This site asks a binder to cover exposed hydrophobic side chains on a helical surface while also satisfying the charges around them and the backbone polar groups of the neighboring loops. The target is a bacterial bis(5'-nucleosyl)-tetraphosphatase (symmetrical), possibly just one domain of it, and the binder is a nanobody. All structures and binding effects here are computed, and none is a laboratory measurement.

Target sequence: MATYLIGDVHGCYDELIALLHQVEFTPGSDTLWLTGDLVARGPGSLEVLRYVKSLGDCVRLVLGNHDLHLLAVFAGISRNKPKDRLTPLLEAPDADELLNWLRRQPLLQVDEEKKLVMAHAGITPQWDLQTAKDWRARC

Starting nanobody: QVQLAESGGGLVQPGGSLRLSCSASGGTSRILRMGWYRQAPGKQRELVASIYLRLEGSTNYADSVKGRFTISRDNVEKRVYLEMNNLKPEDTAVYYCNAYTASGDYWGQGTQVTVSS

Folding the sequences together gives this model.
């Protein structure tokens, strides 16, 4: 039973899956903490959201700046930036379902037993960090 | 590509009412927001009202029209309306329907609204 900490996925789906396979991440036994910015820049933002949502209670997530930007674009409030590569996600048949799920995710996560506080800016130094592997997907 | 068609413009006396309609066709499932803009002679095009179609969408109005204009939609046909009440001479303009998508904006041809005694 392990806790993995991954930051700044930025739409790098293939790299995320390869890392989770390499560390033998086991849904239902292991916990995944994602520090936000799941989407934008990389080519697989749609696939990342679909995968992370499918993990259910195995994942702890906070929203990052690019996740919030995606929500603002989908709401029609902000302009889409083509270099963020969000258009396939914004136009997907399940976009409403995925983004309604995403917008309910918190800006802060707390685990009282592990003494962890997670926000997109980092883990608060007030609490002891258990075992976690900090990793960033690059694509 | 999204195509937009406006109707309902015309000549009306001050204090009168008009209802504009905009119908959208072609790829309408990708529309994130629809709205009305207006352009008077010699002025820049300005936002009048927006209706946000995704998530728990809402409406937005220019200060100059709040309380007088109402934007609404027909979910079935991807049609939006602008109910304009208590019209004033300064509301005289060409009114354009707009649709915003992830790939860009689409515009109608415009419909003239003239408020004159």
């Amino acid at each position: 039973m392990a806790t993995y900490l991954i930051g700044d996925v930025h739409g790098c789906y293939d790299e995320l899956i390869a890392l989770l396979h390499q560390v033998e991440f086991t849904p239902g036994s292991d916990t995944l903490w994602l520090t936000g910015d799941l989407v934008a820049r990389g080519p697989g933002s749609l696939e990342v959201l679909r995968y992370v949502k499918s993990l259910g209670d195995c994942v702890r997530l906070v929203l990052g700046n690019h996740d919030l930007h995606l929500l603002a674009v989908f709401a029609g409030i902000s302009r889409n930036k083509p270099k963020d590569r969000l258009t396939p996600l914004l136009e997907a048949p399940d976009a409403d379902e995925l983004l309604n799920w995403l917008r309910r995710q918190p800006l802060l996560q707390v685990d009282e037993e592990k003494k962890l506080v997670m926000a997109h800016a980092g883990i608060t130094p007030q609490w002891d960090l258990q075992t976690a592997k900090d990793w960033r997907a690059r694509c | 590509q999204v195509q937009l068609a406006e109707s309902g413009g015309g000549l009306v006396q001050p204090g009168g009412s008009l209802r504009l309609s905009c119908s959208a066709s072609g790829g309408t499932s990708r529309i994130l927001r629809m709205g009305w803009y207006r352009q008077a002679p010699g002025k820049q095009r300005e936002l009048v009202a927006s209706i946000y179609l995704r998530l728990e969408g809402s409406t937005n109005y220019a200060d100059s029209v709040k309380g007088r204009f109402t934007i609404s939609r027909d979910n079935v046909e991807k049609r939006v309306y602008l109910e304009m009440n208590n019209l004033k001479p300064e509301d005289t303009a060409v009114y354009y329907c707009n649709a915003y998508t992830a790939s860009g904006d689409y515009w109608g041809q415009g419909t003239q609204v003239t408020v004159s005694s």

Residues are numbered sequentially along each chain, without an antibody numbering scheme. Substitutions are always in the nanobody, and each candidate is built on and compared with the best design so far.

The first candidate is Leu32Gln/Arg33Asn/Ala102Gly/Ser103Ala. In CDR1, Leu32 rests on target Phe74 and Arg33 hydrogen-bonds to the target's Gly76 backbone. In CDR3, Ala102 contacts target Asn80 and Leu90, and Ser103 hydrogen-bonds to target Glu91. Predicted binding is much weaker. No reliable pose emerges, perhaps because packing and hydrogen bonds are stripped from two loops at once.

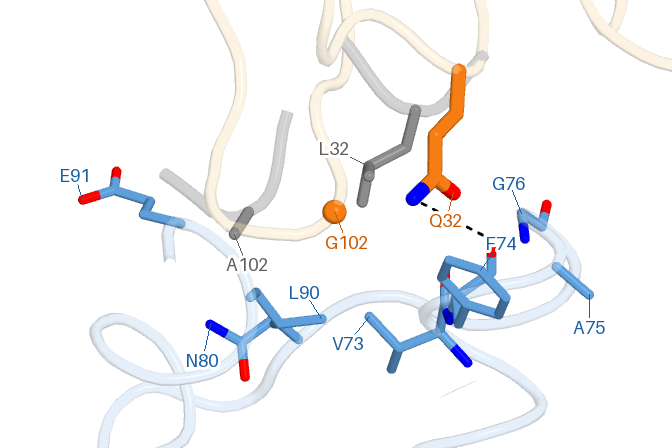
Leu32Gln and Ala102Gly near target Phe74, Asn80 and Leu90, with old side chains gray, new ones orange and target residues blue. Here and below, any dashes link polar atoms that lie close in one sampled model; the text follows the consensus of the predictions, so the two can differ.

Leu32Met/Arg33Gly changes only the CDR1 pair touching target Phe74 and Gly76. It comes out behind in the prediction, and its placement is uncertain. Glycine may loosen the loop, though methionine could share the blame.

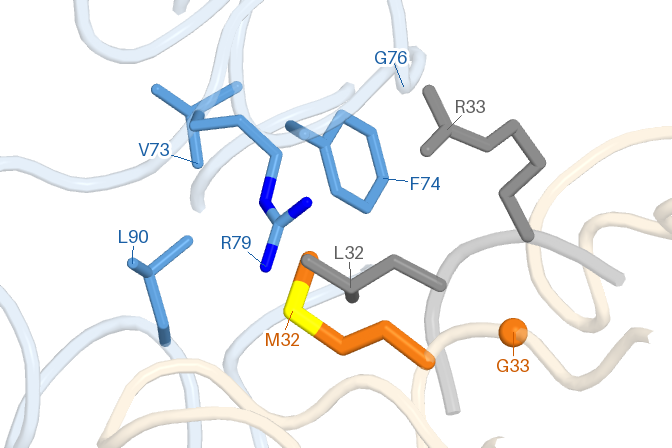
Leu32Met/Arg33Gly beside target Phe74, Gly76 and Arg79.

Arg54Met replaces a CDR2 arginine that lies against target Phe74 and forms a salt bridge with target Asp96. Predicted affinity is lower. The complex is poorly defined, and the lost charge pair plausibly matters in this version of the loop.

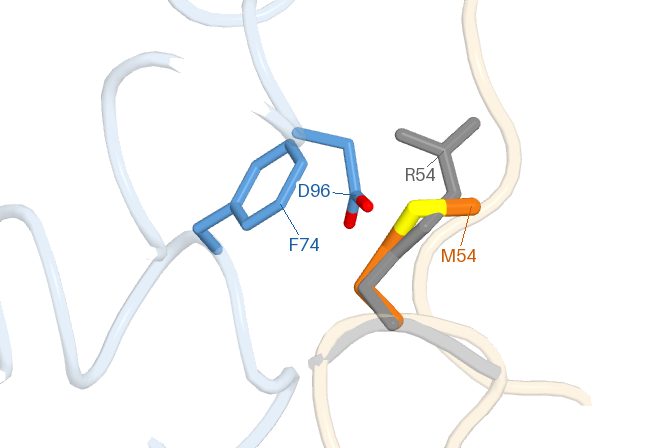
Arg54Met with target Phe74 and Asp96.

Glu56Asp shortens the acid that both leans on and pairs with target Arg103. The change is computed to be strongly unfavorable, leaving no dependable pose. With the surrounding residues unchanged, aspartate may have trouble reaching its partner.

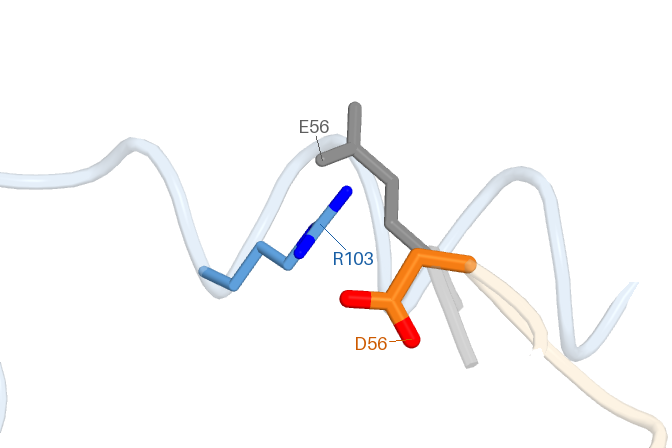
Glu56Asp next to target Arg103.

Arg33Lys/Leu55Ile alters the hydrogen-bond donor to target Gly76 and the leucine nestled among target Phe74, Ala75, Leu99, Asn100 and Arg103. This candidate falls far behind in the prediction and cannot be placed reliably. Both substitutions conserve chemical class, suggesting that shape matters at one or both positions.

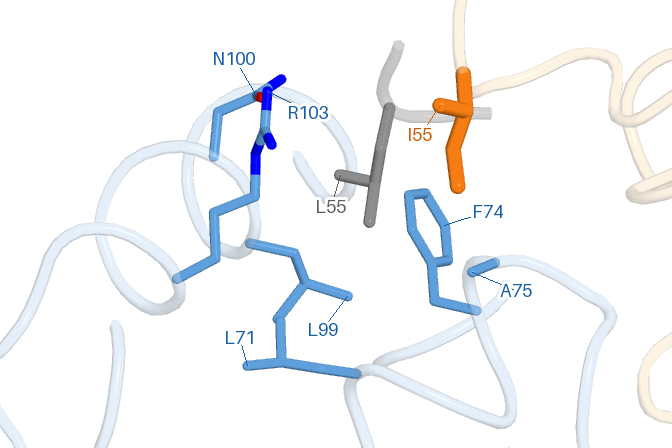
Leu55Ile overlaid on the earlier design's pose, among target Phe74, Ala75 and Leu99.

Arg30Lys/Glu56Asp/Tyr100Val/Ala102Lys spans all three loops. Arg30 touches target Glu91, Glu56 pairs with target Arg103, Tyr100 lies along the target loop from Gly76 to Asn80, and Ala102 meets target Asn80 and Leu90. Predicted affinity is much lower. There is no trustworthy pose to inspect, and Glu56Asp alone might account for the drop.

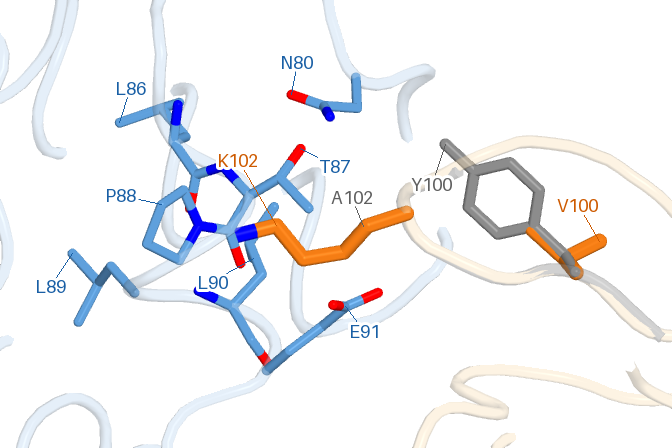
Ala102Lys and Tyr100Val overlaid on the earlier design's pose, near target Asn80, Thr87 and Leu90.

Tyr52Asn/Leu53Ile/Glu56Thr/Ser58Asp reworks CDR2, where Tyr52 covers target Gly76 and Ile77, Glu56 pairs with target Arg103, and the other two make no lasting contact. Predicted binding is far weaker, with no settled orientation. Removing the acid at 56 is one plausible cause.

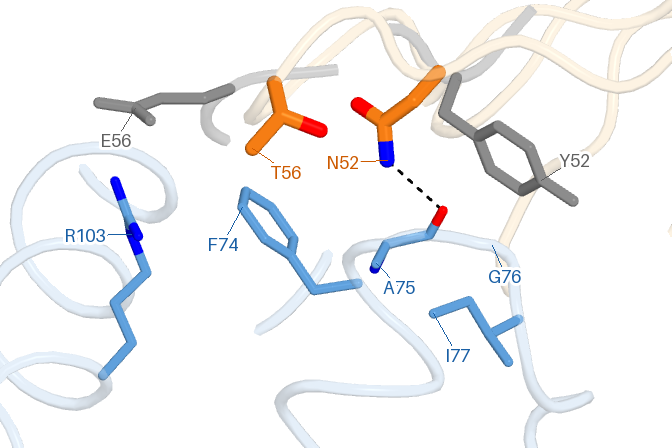
Tyr52Asn and Glu56Thr with target Gly76, Ile77 and Arg103.

Ser58Ile replaces just the serine, which has no steady partner on the target. It is computed to be highly unfavorable. The pose becomes uncertain, and the contacts do not explain why.

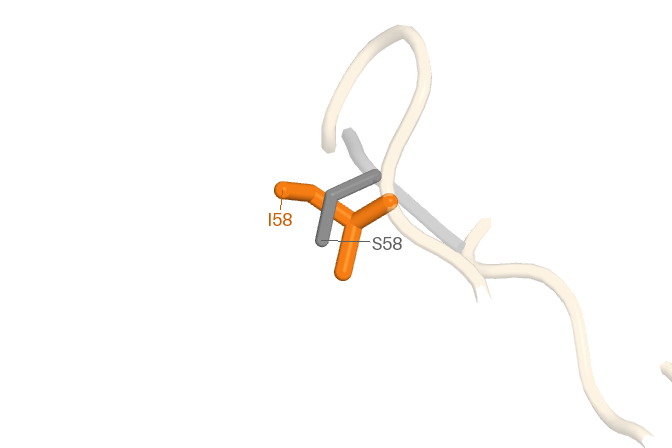
Ser58Ile, with no target residue near enough to draw.

Leu55Arg puts a charge where leucine sits against target Phe74, Leu99 and Arg103. Predicted affinity is far lower, and no clear binding mode remains. A cation probably fits badly in a largely nonpolar hollow edged by another arginine.

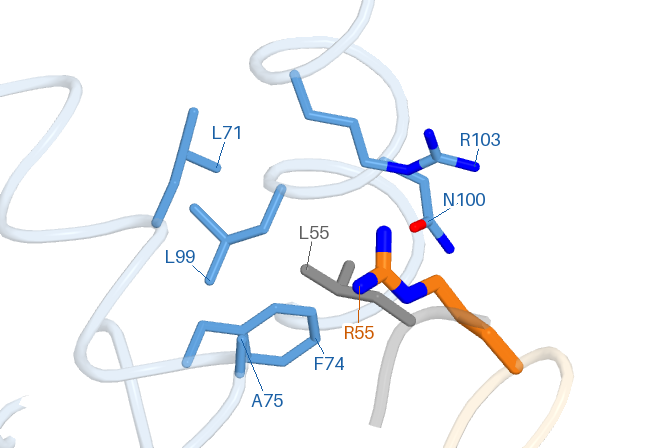
Leu55Arg among target Phe74, Leu99 and Arg103.

Arg30Glu/Tyr52Arg/Leu55Ala/Ser103Ala changes both partners of target Glu91, the tyrosine over target Gly76 and Ile77, and the leucine in the hollow. The prediction puts it far behind, without a credible pose. Alanine likely underfills the hollow, and Glu30 may repel target Glu91.

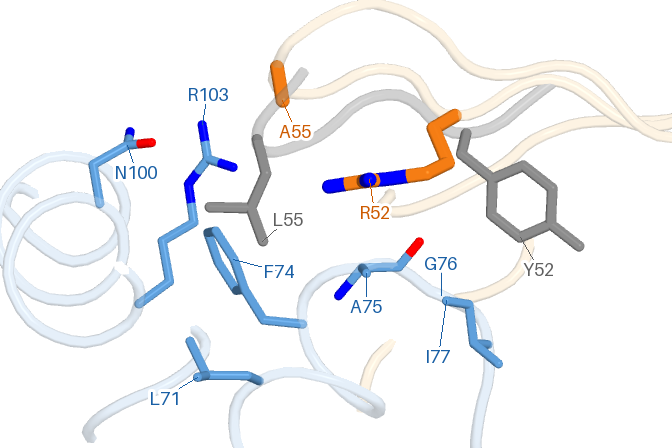
Leu55Ala and Tyr52Arg overlaid on the earlier design's pose, near target Phe74, Ala75 and Ile77.

Leu55Phe/Glu56Asp changes the leucine in the hollow and the acid paired with target Arg103. Predicted binding is stronger, so this replaces the starting nanobody as the best design so far. Phe55 keeps leucine's contacts and also reaches target Leu71, while Asp56 retains the salt bridge. Since Glu56Asp alone does badly, the comparison credits phenylalanine, which probably fills the hollow more completely.

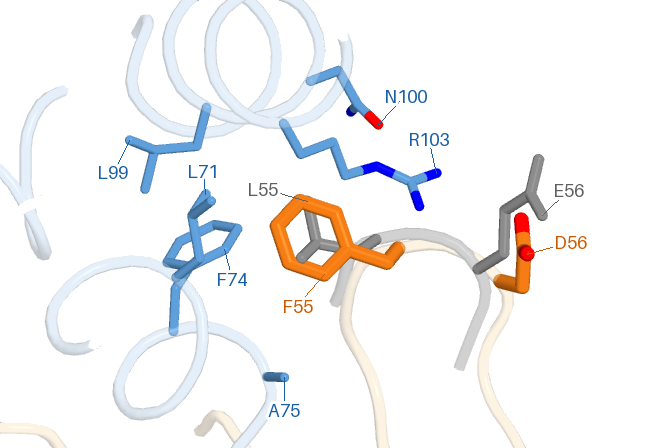
Leu55Phe/Glu56Asp with target Leu71, Phe74, Leu99 and Arg103.

Asp56Trp swaps the partner of target Arg103 for a large aromatic. Predicted affinity is much lower, and the nanobody has no well-defined position. Tryptophan can stack on arginine, but here that apparently cannot replace a charge pair.

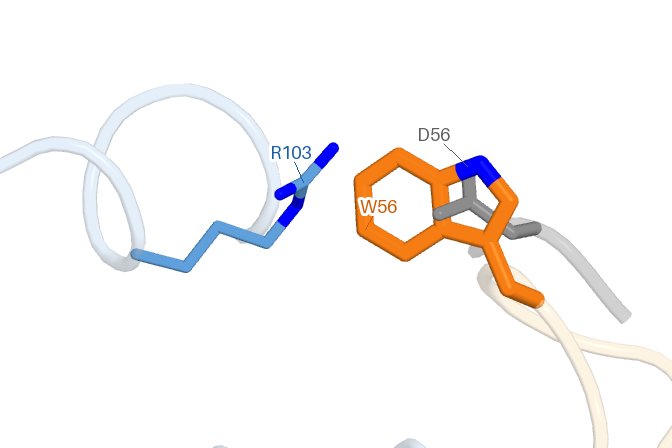
Asp56Trp beside target Arg103.

Tyr100Ile removes a tyrosine that lies against target Gly76 and Arg79 and hydrogen-bonds to the backbone of target Ser78 and Asn80. It comes out far ahead in the prediction and is carried forward. Ile100 itself only grazes target Arg79. Elsewhere, Arg30 gives up a salt bridge with target Glu91, settles on target Phe74 and gains backbone-mediated hydrogen bonds with target Leu90 and Glu91, while Ser103 loses its bond to that glutamate. The benefit may therefore be indirect, with the smaller residue letting CDR1 seat better.

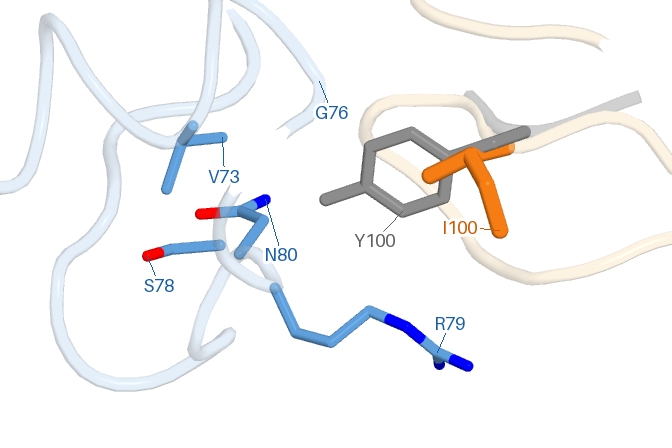
Tyr100Ile by target Gly76, Ser78, Arg79 and Asn80.

Arg30Leu/Phe55Leu replaces the arginine now touching target Phe74 and the target backbone from Leu90 to Ala92, along with the ring in the hollow. The pair is computed to be strongly unfavorable. No convincing pose remains, plausibly because Leu30 lacks side-chain hydrogen-bond donors and Leu55 recreates the earlier poor pairing with Asp56.

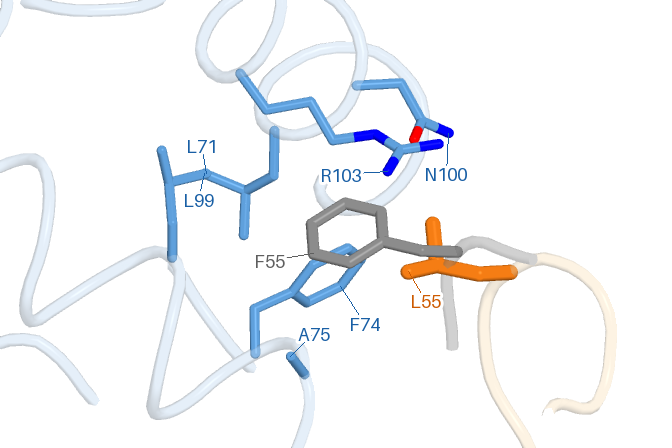
Phe55Leu among target Leu71, Phe74 and Leu99.

Arg30Tyr/Arg54Lys changes that same CDR1 arginine and the one contacting target Phe74 and Asp96. Predicted binding is much weaker, and the arrangement is uncertain. Tyrosine probably cannot reproduce arginine's spread of hydrogen bonds, although lysine's effect is not separated out.

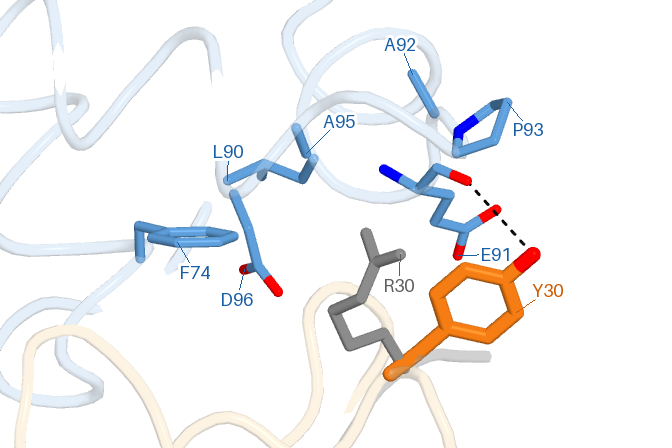
Arg30Tyr near target Phe74, Leu90, Glu91 and Ala92.

Arg33Gln neutralizes the residue hydrogen-bonded to the target's Gly76 backbone. It lands far behind in the prediction. Gln33 touches that glycine without the hydrogen bond, and although Tyr52 gains contact with target Ala75 and Ile77, Arg30 loses its packing on target Phe74 and its backbone-mediated bonds with target Leu90 and Glu91. The interface may be settling toward CDR2 at CDR1's expense.

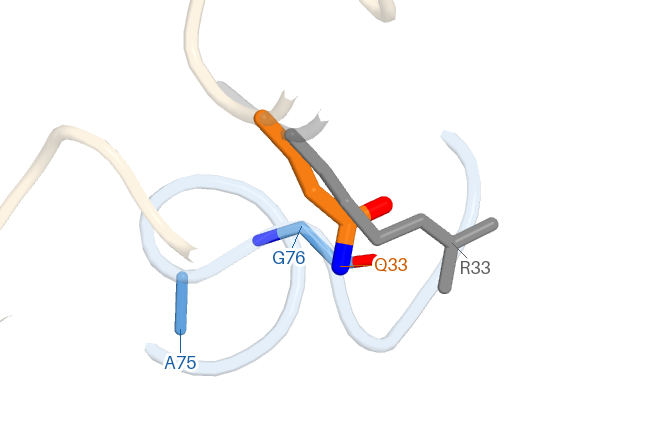
Arg33Gln with target Ala75 and Gly76.

Arg33Gln/Tyr52Gly/Arg54Met/Ser58Ile changes two residues touching target Gly76, the arginine on target Phe74 and Asp96, and the unengaged serine. Predicted affinity is higher, making this the best design so far. Gln33 now hydrogen-bonds to the target's Gly76 backbone, Gly52 just brushes target Ala75, Met54 rests on target Phe74, and Ile58 meets target Ile77. Phe55, Ile100 and Ala102 pick up packing against target Leu71, Arg79 and Thr87, respectively.

Three of these substitutions are unfavorable alone in the earlier predictions. Removing the tyrosine may give them room to fit, but no candidate isolates Tyr52Gly, and the single substitutions at 54 and 58 come from a different background.

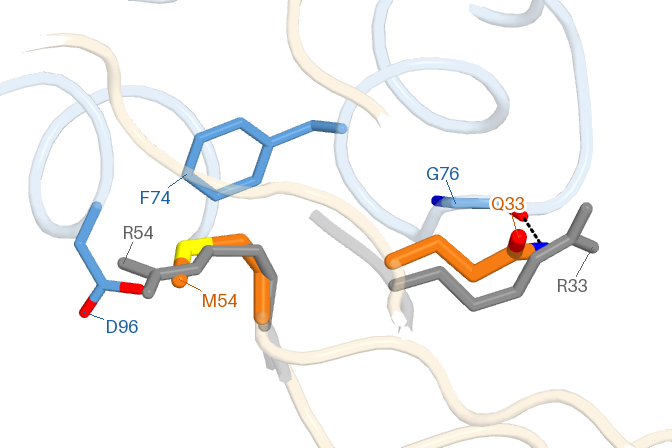
Arg54Met and Arg33Gln with target Phe74, Gly76 and Asp96.

Gly52Asn/Met54Arg/Phe55Leu/Ile100Tyr changes the residues facing the target's Ala75, Phe74, hollow and Arg79, respectively. Predicted binding is far weaker, so it is not kept. The pose shifts and polar contacts form: Asn52 with the target's Ala75 backbone, Arg54 with target Asp96, Tyr100 with the target's Asn80 backbone, and Arg30 and Ser103 with target Glu91. However, Leu55 reaches only target Phe74 and Ala75, and Arg30 loses its hold on target Phe74 and the Leu90 backbone. Exposed polar pairs compete with water and probably cannot repay the lost fit.

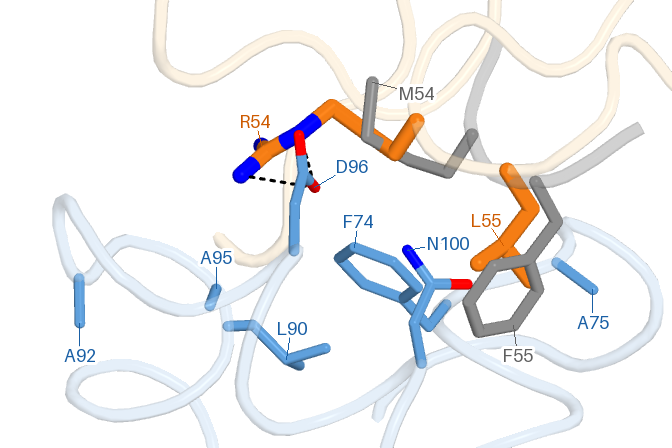
Phe55Leu and Met54Arg near target Phe74, Ala75 and Asp96.

The best design overall is Arg33Gln/Tyr52Gly/Arg54Met/Leu55Phe/Glu56Asp/Ser58Ile/Tyr100Ile. Its predicted binding is much stronger than the starting nanobody's, and its interface is modelled with confidence.

Final sequence: QVQLAESGGGLVQPGGSLRLSCSASGGTSRILQMGWYRQAPGKQRELVASIGLMFDGITNYADSVKGRFTISRDNVEKRVYLEMNNLKPEDTAVYYCNAITASGDYWGQGTQVTVSS

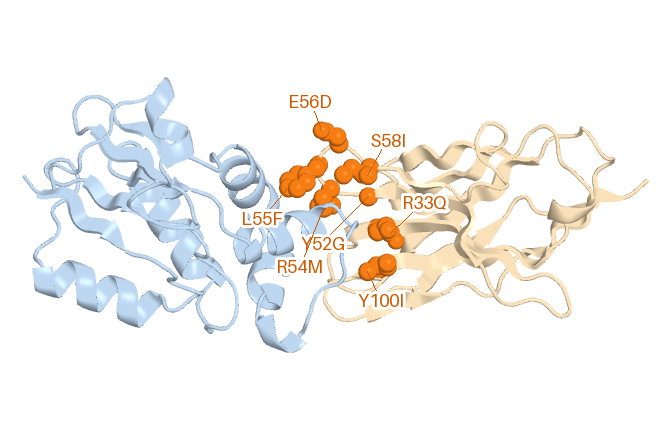
The whole final complex, with the target pale blue, the nanobody pale orange and side chains that differ from the start as orange spheres.

The predictions favor a binder that surrounds target Phe74 with Arg30, Leu32, Met54 and Phe55, the last filling the hollow beside target Leu71 and Leu99. Arg30 also anchors the target backbone from Leu90 to Ala92. Around this center, they favor acids at 56 and 105 for target Arg103 and Arg79, a hydrogen-bond donor at 33 for target Gly76, and isoleucine over tyrosine at 100, with the small Ala102 retained against target Thr87 and Leu90. Gln33, Gly52, Met54 and Ile58 are supported only as a set.

The predictions argue against a charged or undersized residue at 55, a bulky neutral one at 56, and trading close packing for extra surface salt bridges. Replacing Arg30 also looks risky, although it is only ever changed alongside other substitutions.